User: The target is the bacterial flagellar assembly factor FliW.

Target sequence: MSDEATTIEDKTIRFPGGIPGFPQLERFVLVEVAPDSPFHELRSLDDPDVAMLVTVPWLFFPDYAPEIPEEDRVELGIERPEDATVFTTVSFDPDDENALILNLLGPFVVNVAERVGRQLVLADSDYPARARVELAAT

Starting nanobody, numbered sequentially rather than by an antibody scheme: QVQLQESGGGLVQPGGSLRLSCAASGSDVAYSGVGWYRQAPGKQREPVAISPINLDIYYAEPVKGRFTISRDNAQNKVYLQMNSLKPEDTAVYYCWLFDYVKNRPSWGQGTQVTVSS

A model of the two together, with the target as the first chain:
Amino acid sequence: MSDEATTIEDKTIRFPGGIPGFPQLERFVLVEVAPDSPFHELRSLDDPDVAMLVTVPWLFFPDYAPEIPEEDRVELGIERPEDATVFTTVSFDPDDENALILNLLGPFVVNVAERVGRQLVLADSDYPARARVELAAT
Amino acid sequence: QVQLQESGGGLVQPGGSLRLSCAASGSDVAYSGVGWYRQAPGKQREPVAISPINLDIYYAEPVKGRFTISRDNAQNKVYLQMNSLKPEDTAVYYCWLFDYVKNRPSWGQGTQVTVSS
């Protein structure tokens, strides 16, 4: 069975009020970067020039424990752990091709069933917006 | 409170198989992200297999097609089936669990896997 039958509407995630820095961009899709890659591209359907690389933060920071504010959980309709998915932006360190930079301060939280999400700013936490991790040597 | 107890490690020949088991208490595997990490001597701990809630299972590139993570929610256990083992798989393997209800991670004490002829 091919995945070609999946429509872009089935994959669209709405971010009411946009995301920080892009308040007008409310419709995004997650696009697989490569087969079995830990990385996805979060791409705007409203502005083709806006896309960002995202990943599951626990791959690189297994002790990451972002506290999602109750107001955000309620507004997103998250009542149980399986209602939500969490990811963060990731980039390569421009000065070191063997290092990644994750935004642990600003996680994306998505209600999977409702396909609605929000990028948080965990202003009261000590998490960095530019958390660096070196990839394992090969 | 949360405790993870690994078992199933040991010495195995290249090409052999092992099944690691992780018994969890104090957290419900059904409402947790679960995974396995490994650490070889002198190296940083690295992810092997991660099964988050509501996302596809991730396997590190060196183990794809050879290792399978699974869970048994009724027995509150997590497993790692390791097939076609290679000397480079030699490491201490750690069970990892992130309890989404309690919003905290937990680690097991580790179990040694040695692949040597």

Expert: All structures and binding outcomes here are computed predictions, not measurements.

User: What happens when the binder's Val101, in CDR3, changes to Trp?

Expert: Predicted affinity is higher, and this variant becomes the incumbent. Valine reaches only the target's Pro81, at the start of a short helix, whereas tryptophan also meets Arg73, Ile78 and Arg80. Its broad ring probably covers surface that valine leaves bare. Other contacts shift too: binder Ile53 gains a backbone hydrogen bond to target Thr85, while binder Asn103 loses its bond to the backbone of target Pro66.

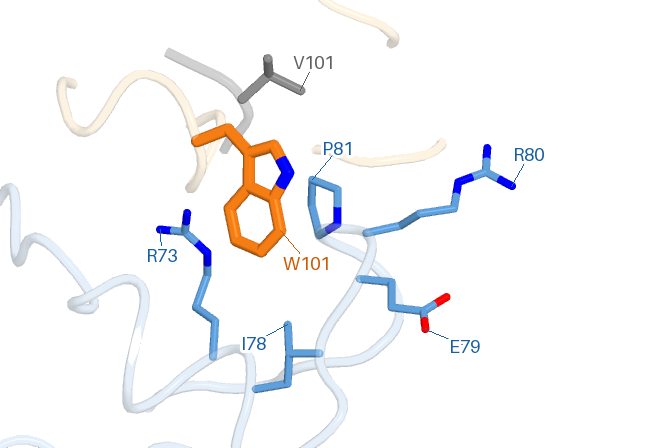
Val101 to Trp, with the old side chain gray, the new one orange, and target residues including Arg73, Ile78, Arg80 and Pro81 blue. The close-ups each come from a single predicted structure, whose polar contacts are dashed; some don't hold up in repeat predictions, and the text doesn't count them.

User: What about Tyr31 to His in CDR1, with Tyr100 to Arg in CDR3?

Expert: The pair brings a large predicted loss. In the incumbent, Tyr31 rests against the target's Glu82, and Tyr100 against its Trp58 and Val86. The variant cannot be placed reliably on FliW, so its contacts are unknown and neither change can be singled out.

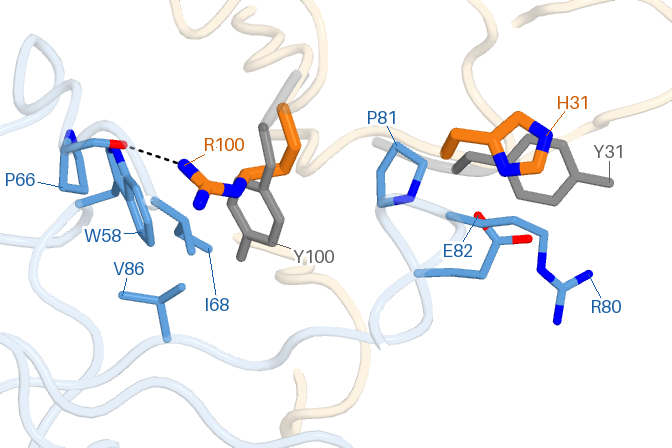
Tyr31 to His and Tyr100 to Arg, near target Trp58, Pro81, Glu82 and Val86.

User: And Asn54 to Tyr in CDR2, with Trp96 to Tyr in CDR3?

Expert: Predicted affinity is far lower, with no dependable binding arrangement. Asn54 normally hydrogen bonds to the target backbone at Glu82 and Ala84, while Trp96 touches target Trp58 and bonds to the backbone of Pro62. Tyrosine may reproduce neither geometry, but the effects cannot be separated.

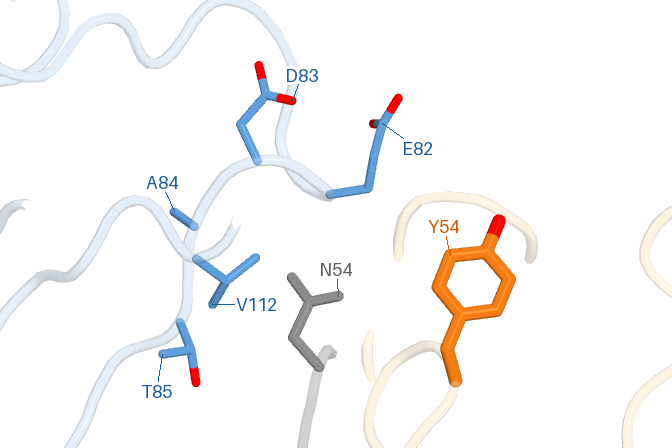
Asn54 to Tyr, overlaid on the earlier design's pose, with target Glu82, Ala84 and Val112.

User: How does Ile50 to Leu in CDR2 fare?

Expert: It gives a predicted gain, so Leu50 joins Trp101 in the incumbent. Isoleucine contacts the target's Leu59, and leucine keeps that contact while adding the neighboring Trp58 in the same helix. The side chains are equal in size, but leucine branches farther from the backbone, which probably suits the shape of this hydrophobic patch.

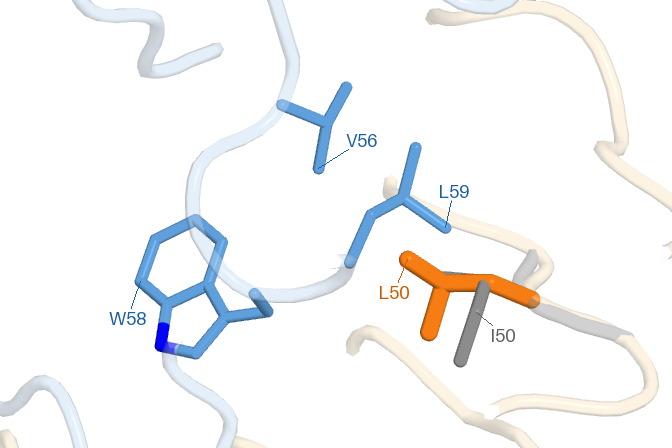
Ile50 to Leu beside target Val56, Trp58 and Leu59.

User: What does Tyr58 to Ile, in the binder's CDR2, do?

Expert: Predicted affinity is much lower. The tyrosine lies against the target's Pro38, in a loop, and Leu59, in a helix. With isoleucine, the complex is too uncertain to read. A short, branched side chain may be unable to span these residues as the flat ring does.

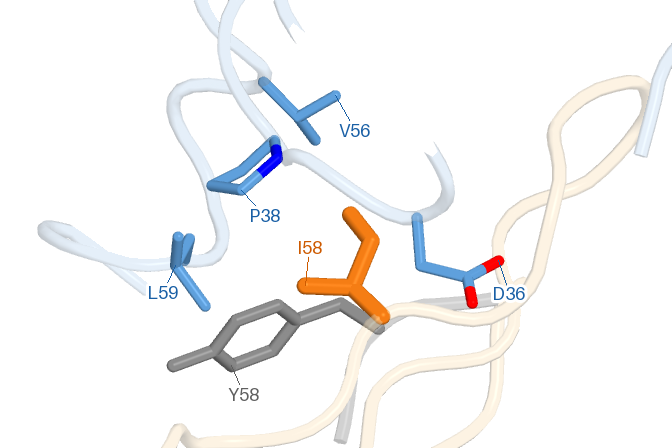
Binder Tyr58 to Ile, with target Asp36, Pro38, Val56 and Leu59.

User: What if Tyr31 changes to Arg?

Expert: That is a predicted loss, and the incumbent stays. Arginine keeps tyrosine's contacts with target Pro81 and Glu82 and adds a salt bridge to Glu82. Meanwhile, binder Tyr100 gains contact with target Ala84, and binder Asn54 loses its hydrogen bond to that residue's backbone. The contacts do not clearly explain the loss, though a salt bridge may repay little of the cost of removing water from its charges.

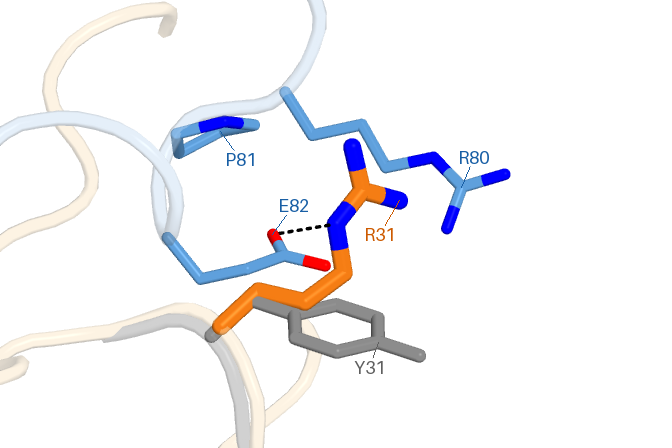
Tyr31 to Arg beside target Arg80, Pro81 and Glu82.

User: How about Leu55 to Ala in CDR2?

Expert: A large predicted loss follows. Leucine only grazes the target's Val56, Thr85 and Val86, yet the alanine variant has no trustworthy placement. Such light contacts do not account for so large an effect; perhaps leucine also supports the shape of CDR2.

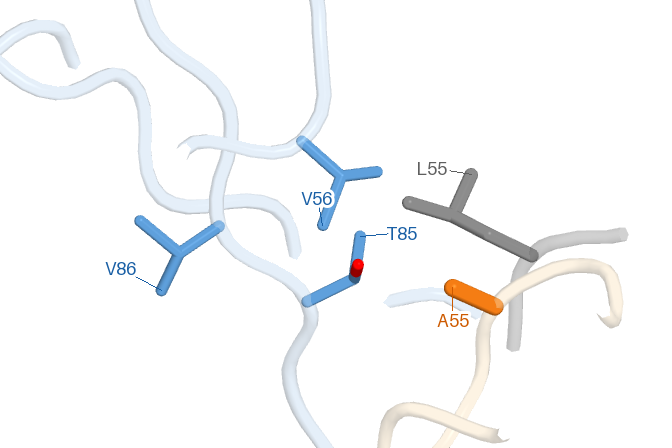
Leu55 to Ala near target Val56, Thr85 and Val86.

User: What comes of Ile53 to Pro in CDR2, together with Trp101 to Val?

Expert: Predicted affinity is far lower, and the new contacts cannot be assigned. Ile53 normally touches target Glu82 and makes a backbone hydrogen bond to Thr85. Proline restricts the backbone and lacks an amide hydrogen, while valine removes the ring that reaches target Arg73, Ile78 and Arg80. Both changes may contribute.

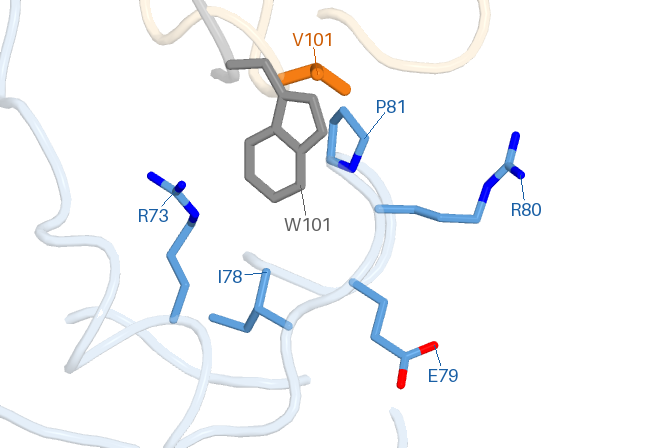
Trp101 to Val, overlaid on the earlier design's pose, with target Arg73, Ile78, Arg80 and Pro81.

User: And Asn54 to Ala on its own?

Expert: This causes a large predicted loss, leaving the binder's position uncertain. Asparagine bonds to the target backbone at Glu82 and Ala84 and touches Val112, whereas alanine's side chain cannot form hydrogen bonds. A compact polar residue seems to suit this version of CDR2, which would also fit the earlier variant containing Tyr54.

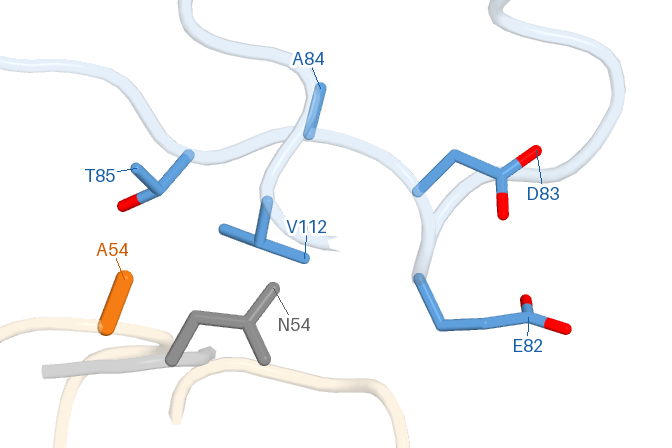
Asn54 to Ala, with target Glu82, Ala84, Thr85 and Val112.

User: What is the result of Ile53 to Thr?

Expert: Predicted affinity is much lower, and no reliable complex emerges. Threonine could in principle keep the backbone hydrogen bond to target Thr85, but it is smaller and more polar than isoleucine. That suggests the nonpolar bulk against target Glu82 matters, either for packing or for the shape of the binder's loop.

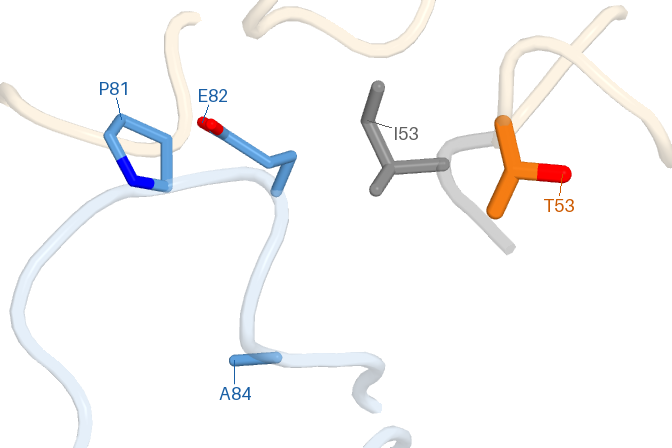
Ile53 to Thr, overlaid on the earlier design's pose, with target Pro81, Glu82 and Ala84.

User: What about Leu50 to Tyr combined with Trp96 to Tyr?

Expert: The predicted loss is large. Both original residues press against target Trp58, and the variant's docking is unresolved. Tyrosine might crowd position 50 or miss Trp96's hydrogen bond to target Pro62. Both variants containing Tyr96 fare poorly, but neither isolates it.

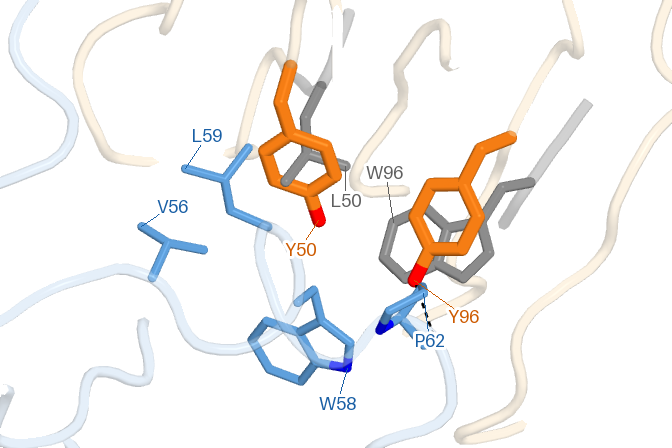
Leu50 to Tyr and Trp96 to Tyr around target Val56, Trp58, Leu59 and Pro62.

User: How do Pro52 to Gly in CDR2 and Phe98 to Ile in CDR3 do together?

Expert: They leave predicted affinity far lower, without a credible placement. Pro52 normally meets target Val56, and Phe98 sits against target Trp58, Ala65 and Pro66. Glycine may loosen CDR2 and isoleucine may give up aromatic packing, but their shares are unknown.

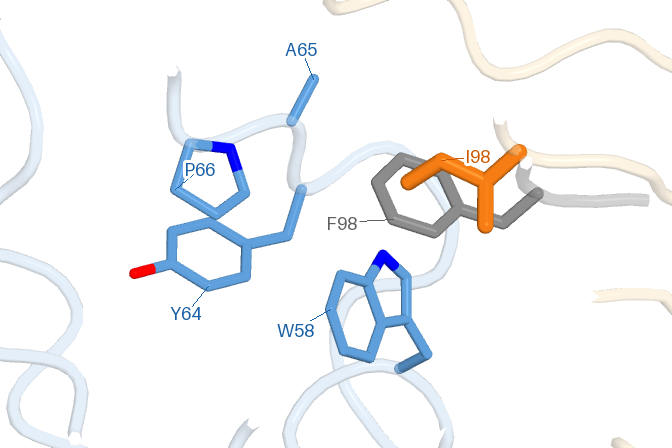
Phe98 to Ile, with target Trp58, Tyr64, Ala65 and Pro66.

User: What happens with Tyr100 to Glu?

Expert: Predicted affinity is about unchanged, so the incumbent keeps Tyr100. Glutamate exchanges tyrosine's contact with target Trp58 for Ile68, Pro81 and Ala84, plus a salt bridge to Arg73. Binder Asn54 gains a hydrogen bond to target Thr85 but loses that to Ala84, and binder Tyr31 leaves target Pro81. These trades appear to cancel.

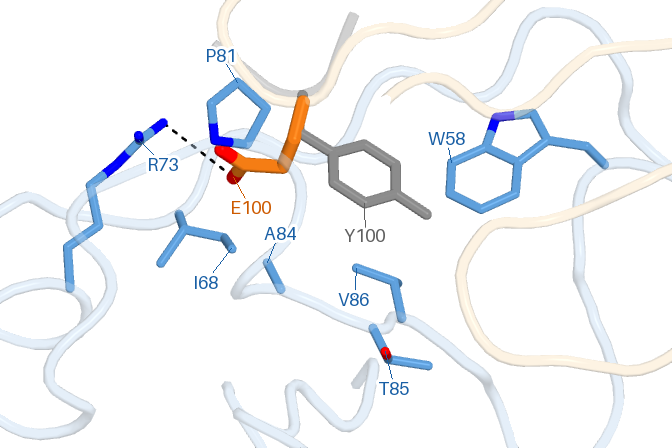
Tyr100 to Glu among target Trp58, Ile68, Arg73, Pro81 and Ala84.

User: And Tyr31 to Pro with Leu55 to Ile?

Expert: The result is a large predicted loss, with no interpretable interface. Proline removes the ring that lies on target Pro81 and Glu82 and may bend CDR1. Isoleucine moves the branch point of a residue that only brushes target Val56, Thr85 and Val86. Either could be responsible.

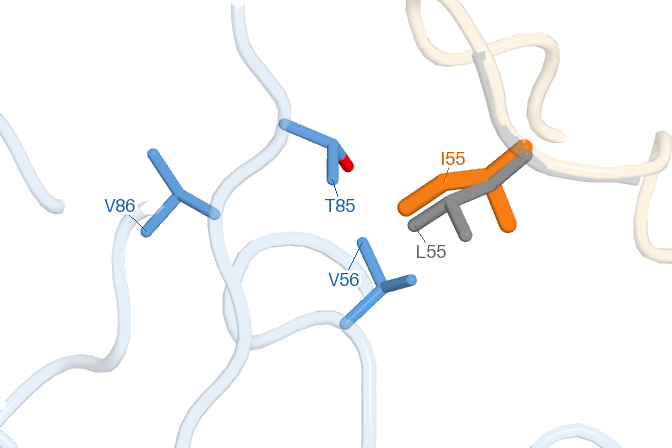
Leu55 to Ile near target Val56, Thr85 and Val86.

User: What about Tyr31 to Arg with Pro52 to Leu?

Expert: Predicted affinity is far higher, making this the incumbent. Where Pro52 touches target Val56, Leu52 reaches target Trp58. Arg31 keeps tyrosine's contact with target Glu82, without a salt bridge, and gives up Pro81. Target Glu82 also gains packing from binder Tyr100 and a hydrogen bond from binder Trp101, while binder Trp96 regains packing against target Pro62. Binder Asn54 loses its contacts with target Glu82, Ala84 and Val112, so these seem dispensable here.

Since Arg31 alone gives a predicted loss on the same incumbent, Leu52 probably drives the gain, either by itself or in cooperation with the arginine.

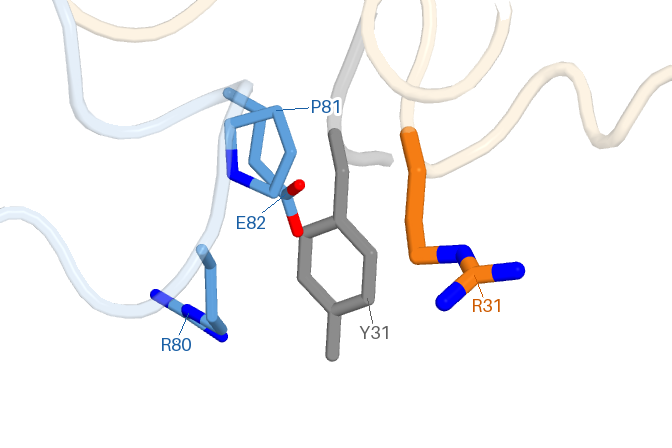
Tyr31 to Arg, with target Arg80, Pro81 and Glu82.

User: Which design is best overall?

Expert: It carries Tyr31 to Arg, Ile50 to Leu, Pro52 to Leu and Val101 to Trp. Its predicted affinity is far higher than the starting nanobody's, and its interface is modelled with confidence.

Final sequence: QVQLQESGGGLVQPGGSLRLSCAASGSDVARSGVGWYRQAPGKQREPVALSLINLDIYYAEPVKGRFTISRDNAQNKVYLQMNSLKPEDTAVYYCWLFDYWKNRPSWGQGTQVTVSS

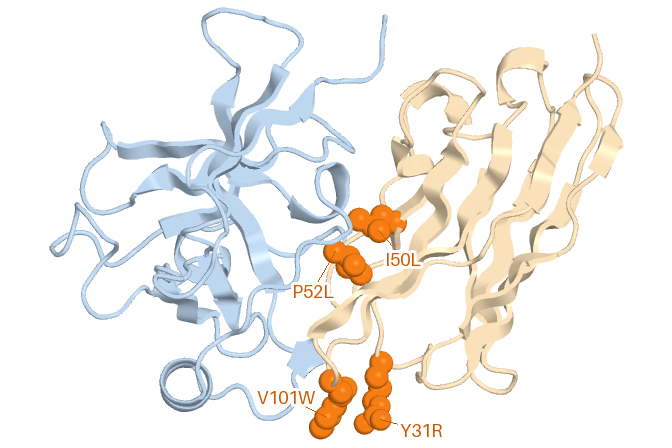
The whole final complex, with the target pale blue, the binder pale orange, and side chains that differ from the start as orange spheres.

User: What does this target want from a binder?

Expert: The predictions favor hydrophobic and aromatic cover around the target's Trp58 and Leu59, supplied by the binder's Leu50, Leu52, Tyr58, Trp96 and Phe98. They also favor a broad ring at binder position 101 beside the target's Pro81 and Glu82, with nonpolar Ile53 nearby, and retaining binder Leu55, which ends up against target Thr85 and Phe87. The binder's Tyr37, Asn103 and Trp107 add hydrogen bonds, though no variant tests them.

Changes to avoid, by these predictions, include shrinking binder Ile53, Leu55 or Tyr58, and trimming Asn54 while it still bonds to the target. Tyrosine at binder position 96 is suspect, but only from paired changes. New salt bridges from positions 31 and 100 bring no predicted gain, so well-fitted packing appears more useful here than pairing charges.